# Side-chain changes in a minibinder against nitrogen regulatory protein PII

The target was nitrogen regulatory protein PII.

Target sequence: MKQIIAIIQPHRLDAVEHALQSLSHLPGFTLFQVRGHARGRGVGHLFAADEWNPDMHEHTALLMFCSDDIAQEVVEAIRSASHTGNTGDGLIAVSTVDDIVRIQSGERGNAAL

Starting binder sequence: SIFMMFALFDGKVEVIVLYRDEAGKFTNYIKTVPSTARSEEEVHAELRALALEVIARFEADTGHRLEADLDSSRLRDGRHSIEPRIVN

All structures and outcomes here were computed rather than measured, with each effect judged by comparing predicted interfaces.

## Candidate 1: E14V

E14V was a predicted loss for binding. In the starting design, E14 on the binder's second strand hydrogen-bonded to target H11 and formed a salt bridge with target R12. Valine can do neither, which probably explains the drop, although the variant could not be placed reliably on the target.

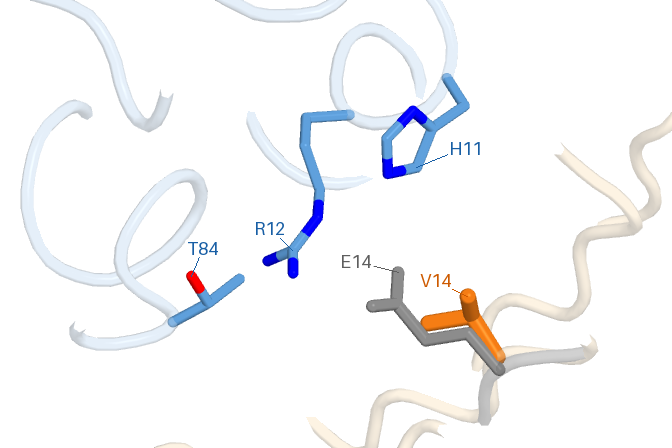
E14V laid onto the earlier design's pose, with the old side chain in gray, the new one in orange and target H11, R12 and T84 in blue. The close-ups each come from a single predicted structure, whose polar contacts are dashed; a bond that most other predictions lack is treated as absent in the text.

## Candidate 2: F3Y

With F3Y, predicted binding stayed about level. F3, on the binder's first strand, lay against target D14, A15 and H18. Tyrosine kept only H18, and binder M5 lost touch with target R12, so those contacts appeared dispensable here. The change was not kept.

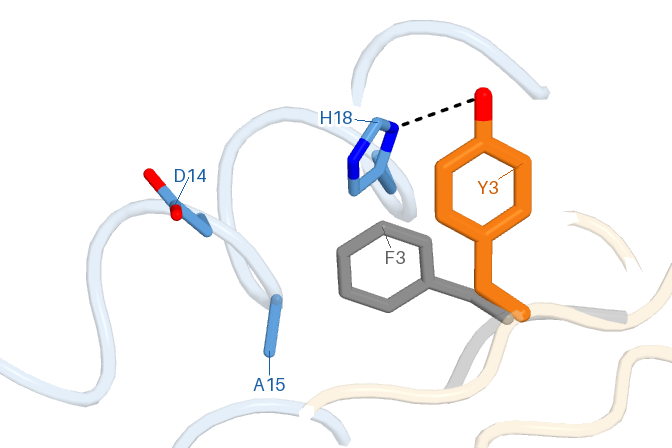
F3Y beside target D14, A15 and H18.

## Candidate 3: R20I

The R20I variant's affinity was estimated to be lower than that of the starting design. R20, on the binder's second strand, hydrogen-bonded to the backbone of target S22 and paired with the charge of target E73. The variant's pose was uncertain, but a short hydrocarbon side chain could replace neither interaction.

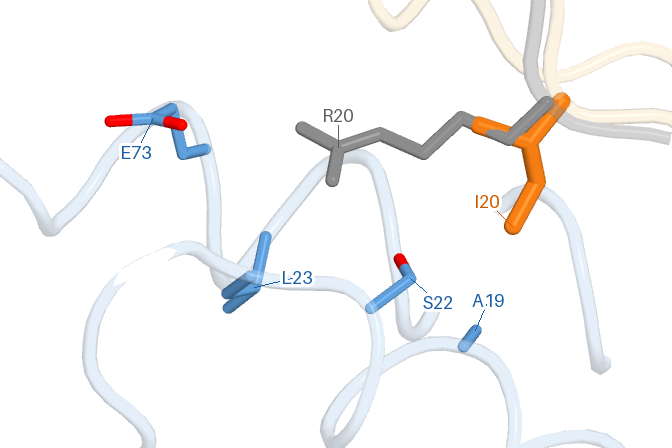
R20I with target A19, S22, L23 and E73.

## Candidate 4: L18M

L18M came out as a loss for modelled binding. L18, also on the binder's second strand, rested on target A19 and A81. Two helical alanines offer a small nonpolar patch, which branched leucine may fit better than flexible methionine. There was no dependable pose to check that against.

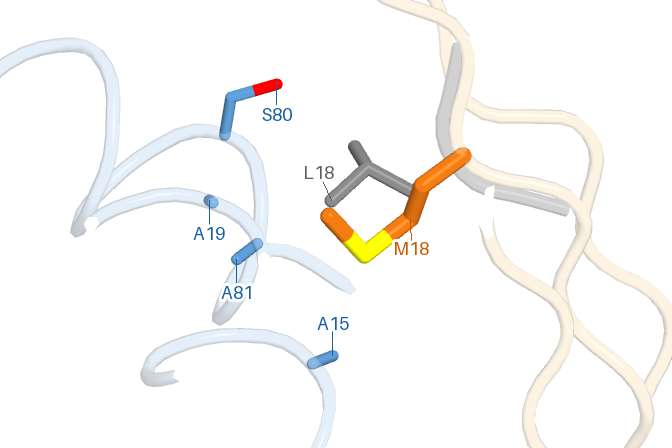
L18M among target A15, A19, S80 and A81.

## Candidate 5: A7S

For A7S, computed binding stayed put. A7, on the binder's first strand, sat against target H11. Serine only grazed that ring, while binder M5 picked up target A15. The alanine contact may have been minor or compensated for, and A7 was retained.

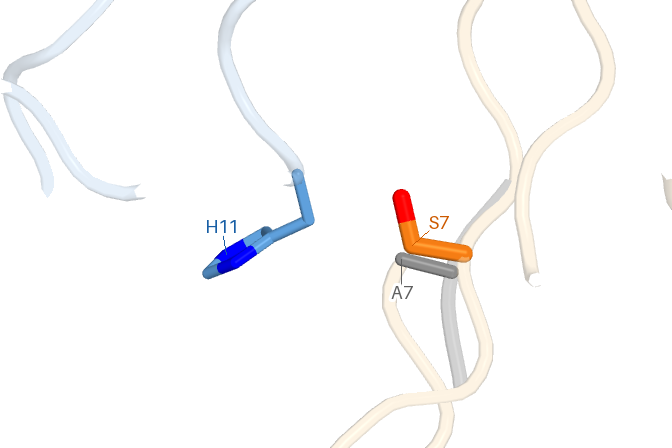
A7S next to target H11.

## Candidate 6: R20Y+I30R

The R20Y+I30R variant was estimated to have lower affinity than the best design so far, still the starting one. Tyrosine removed the charge that had paired with target E73, while on the binder's third strand a long, charged arginine replaced the isoleucine resting on target T84. No trustworthy pose emerged, and the cost could not be assigned to either change alone.

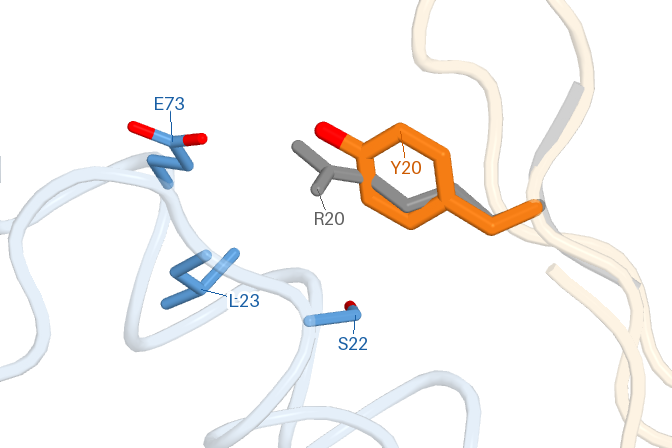
R20Y laid onto the earlier design's pose, near target S22, L23 and E73.

## Candidate 7: F26Y

F26Y was a loss for predicted binding. F26, on the binder's third strand, covered target A19, A77 and S80. An added hydroxyl may have crowded this largely nonpolar spot or been buried without a partner, but the variant's placement was too uncertain to tell.

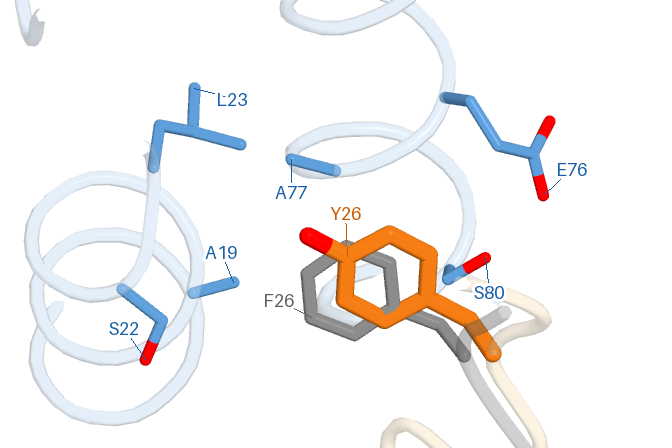
F26Y with target A19, S22, L23, E76, A77 and S80.

## Candidate 8: F9Y

With F9Y, expected binding hardly moved. Both rings at this first-strand binder position leaned on target H11, suggesting that the ring made the contact and the hydroxyl added little. F9 stayed.

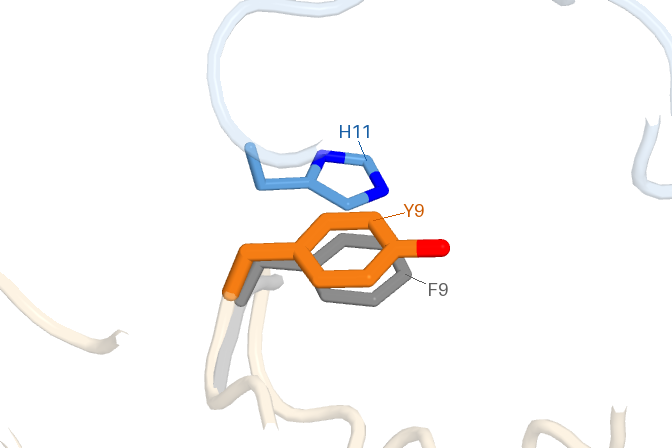
F9Y beside target H11.

## Candidate 9: L18Y

The L18Y variant's computed affinity fell below that of the starting design, and its position on the target was unresolved. Tyrosine was probably too bulky for leucine's place against target A19 and A81. Together with L18M, this pointed to a site that depends on shape as well as hydrophobicity.

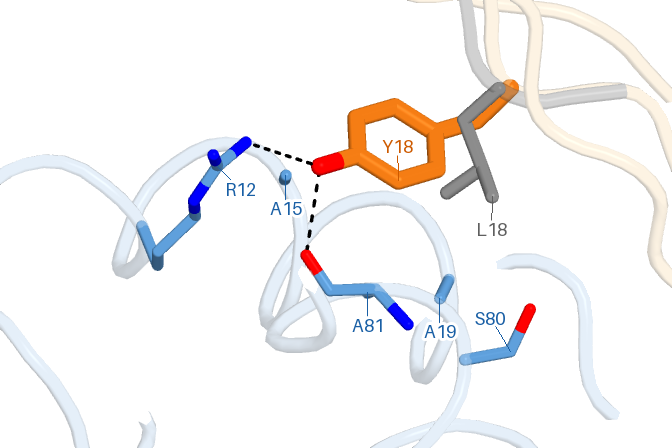
L18Y among target R12, A15, A19, S80 and A81.

## Candidate 10: M5H

M5H was predicted to be binding-neutral. M5, on the binder's first strand, touched target H11 and R12. Histidine lay against target D14 and A15 instead, and binder I16 lost its contact with target R12. This looked like an even trade, and it was not carried forward.

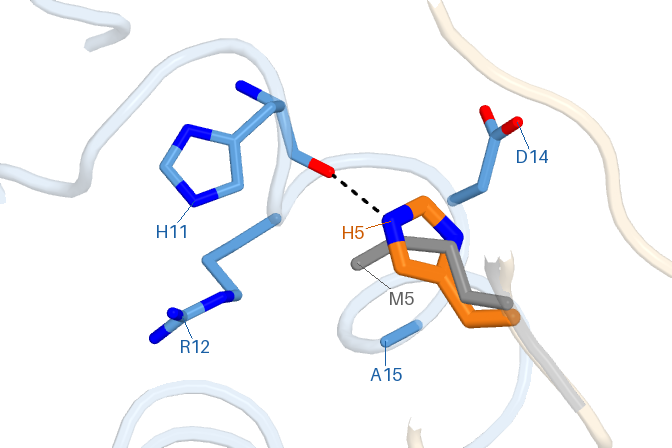
M5H with target H11, R12, D14 and A15.

## Candidate 11: F3Y+E83N

For F3Y+E83N, modelled binding held roughly steady. This time binder Y3 kept the contacts with target D14, A15 and H18 and hydrogen-bonded to the D14 backbone. In a binder loop, N83 only brushed target H18, where E83 had packed, and binder R20 gained a further hydrogen bond to target S22. The extra bonds brought no clear net benefit, and neither change was kept.

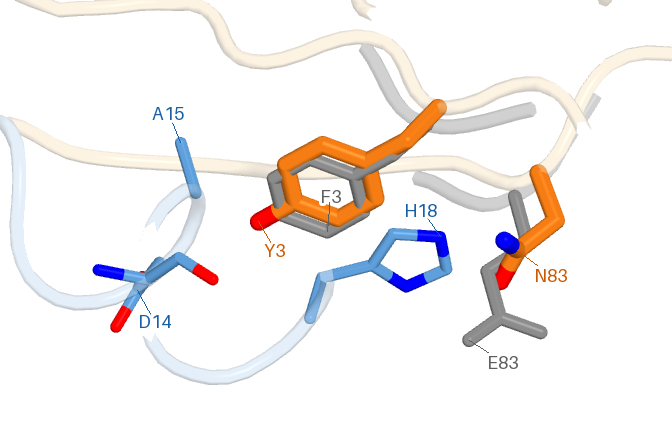
F3Y+E83N near target D14, A15 and H18.

## Candidate 12: I16S

The I16S variant's affinity was estimated to be higher than that of the best design so far. On the binder's second strand, isoleucine had simply rested against target R12, whereas serine hydrogen-bonded to it. A small hydroxyl group is plausibly a better neighbour for a charged arginine than a bulky hydrocarbon. I16S was carried forward.

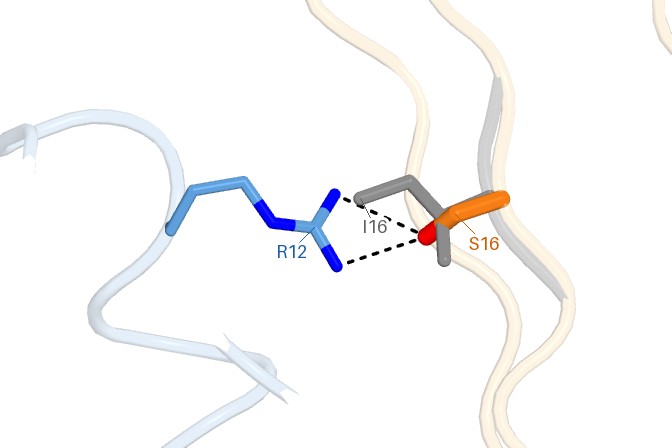
I16S beside target R12.

## Candidate 13: F9H

F9H was binding-neutral in the prediction, relative to the I16S design. Histidine at binder position 9 met target H11 as phenylalanine and tyrosine had, so several kinds of flat ring seemed adequate. F9 was again retained.

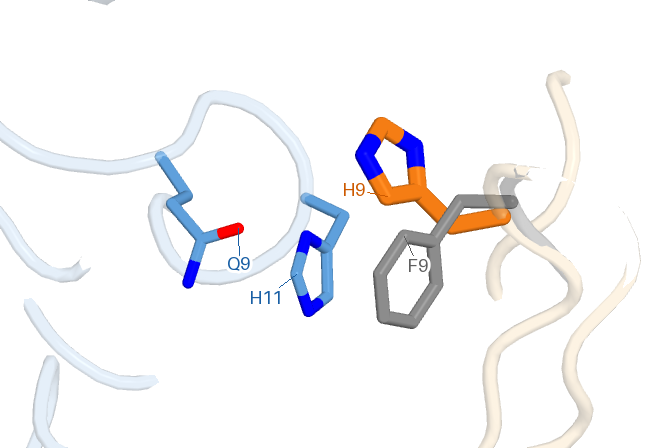
F9H with target Q9 and H11.

## Candidate 14: R20K

With R20K, predicted binding stayed about the same. Lysine kept the hydrogen bond to the backbone of target S22 and added another to that residue. The salt bridge to target E73 disappeared, as did a contact between binder F26 and target L23.

Set beside R20I, this suggested that a long, positive hydrogen-bond donor mattered more than that particular salt bridge. The binder kept R20.

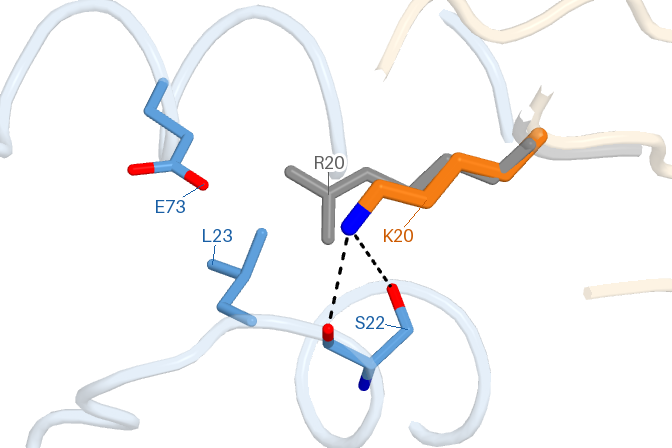
R20K near target S22, L23 and E73.

## Candidate 15: F3D

The F3D variant's estimated affinity was lower than that of the I16S design. Aspartate kept target H18 but lost D14 and A15, and binder M5 shifted onto those two from target H11 and R12. F3Y had shed the same position 3 contacts without a clear penalty, so the likelier cause was a negative charge placed near target D14.

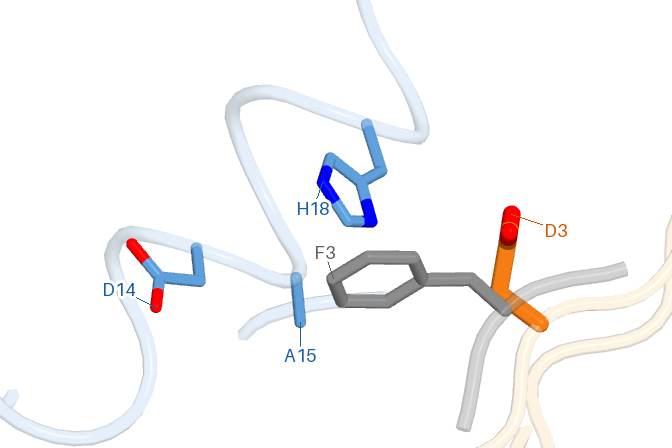
F3D beside target D14, A15 and H18.

## Candidate 16: M5F

M5F was a predicted gain for binding. Where methionine had touched target H11 and R12, phenylalanine spread across target D14, A15 and H18, taking over D14 and A15 from binder F3. Histidine had moved the same way without reaching H18, so the larger, more hydrophobic ring probably covered this helix face better. M5F joined I16S in the best design so far.

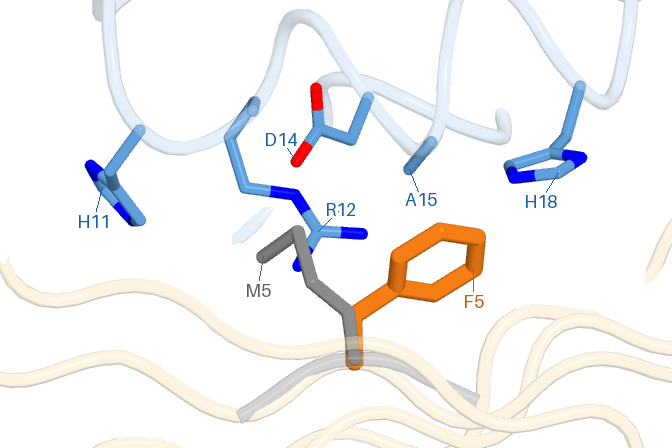
M5F with target H11, R12, D14, A15 and H18.

## Candidate 17: E14D

With E14D, computed binding went down. The binder's new aspartate kept the salt bridge to target R12 but touched target H11 without hydrogen-bonding to it. Charge alone was apparently insufficient, and glutamate's extra methylene likely let it serve both partners. E14 stayed.

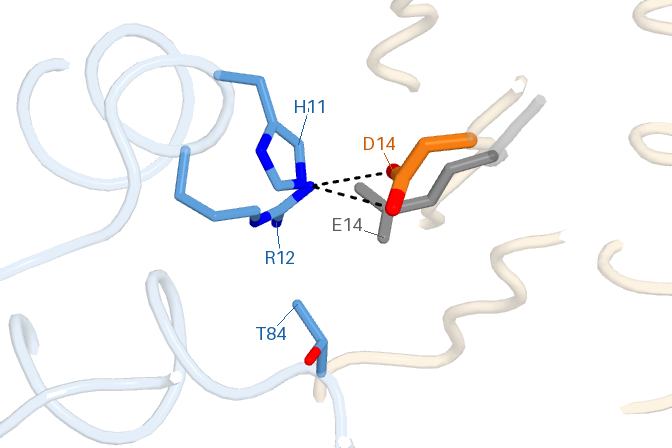
E14D near target H11, R12 and T84.

## Candidate 18: F3G+E41A

The F3G+E41A variant's affinity was estimated to exceed that of the I16S+M5F design. By then binder F3 contacted only target H18, which glycine scarcely reached. Position 41, on the binder's first helix, had no consistent target contact before or after.

The contacts did not explain the result. Removing one ring may have given binder F5 more room, but neither change was tested alone. Both were carried forward.

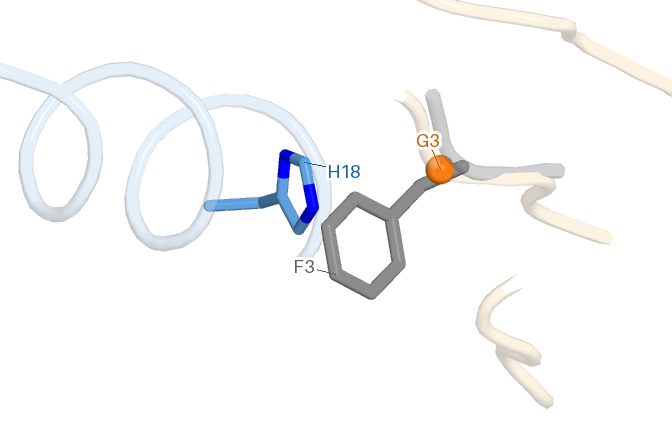
F3G next to target H18.

## Candidate 19: F5A

F5A was a large loss for predicted binding. The ring's contacts with target D14, A15 and H18 gave way to a faint touch on target R12 and A15. Binder L18 traded target A15 for target S80, and binder S81 picked up target D14, but these shifts evidently could not replace the aromatic surface. F5 was retained.

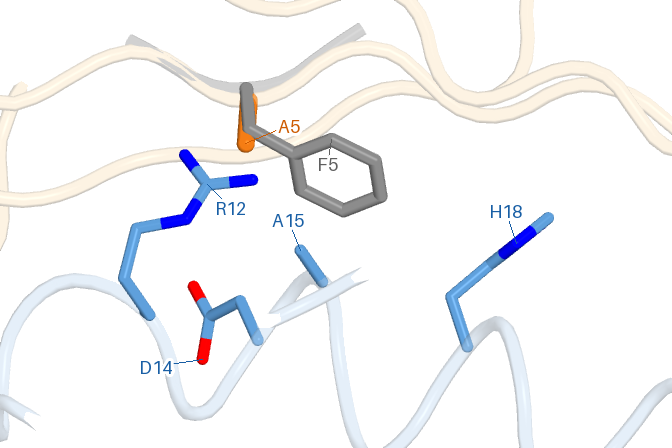
F5A with target R12, D14, A15 and H18.

## The best design overall

The best design was candidate 18, carrying F3G+M5F+I16S+E41A. Its predicted binding ranked far above that of the start, and its interface was modelled with confidence.

Final sequence: SIGMFFALFDGKVEVSVLYRDEAGKFTNYIKTVPSTARSEAEVHAELRALALEVIARFEADTGHRLEADLDSSRLRDGRHSIEPRIVN

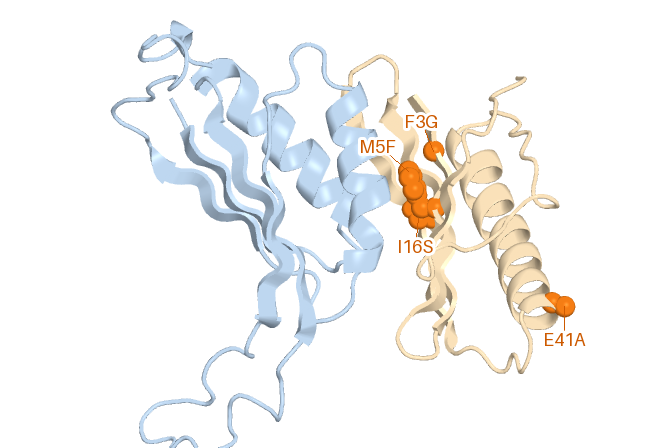
The whole final complex, with the target in pale blue, the binder in pale orange and the side chains that differ from the start as orange spheres.

## What this target wants from a binder

The predictions favored well-fitted hydrophobic side chains over the target's helices. That meant phenylalanine at binder position 5 against target D14, A15 and H18, leucine at 18 against target A15, A19 and A81, and phenylalanine at 26 against target A19, L23, A77 and S80.

Around that patch they favored polar partners of suitable length: glutamate at binder position 14 for target H11 and R12, serine at 16 for target R12, and arginine or lysine at 20 for target S22.

The final model also had hydrogen bonds from binder N28 to the backbone of target S80 and H83, and from the backbone of binder I2 to target H18. Binder R79 formed a salt bridge with target D14, and binder I30 rested on target T84. None of these was tested individually.

Other binder positions were more forgiving. Position 7 accepted alanine or serine, position 9 accepted each ring tried, and position 3 needed no side chain in a design with F5 and A41.

The predictions argued against alanine at binder position 5, aspartate at 3, a shorter or nonpolar residue at 14, methionine or tyrosine at 18, isoleucine at 20, and an added hydroxyl at 26.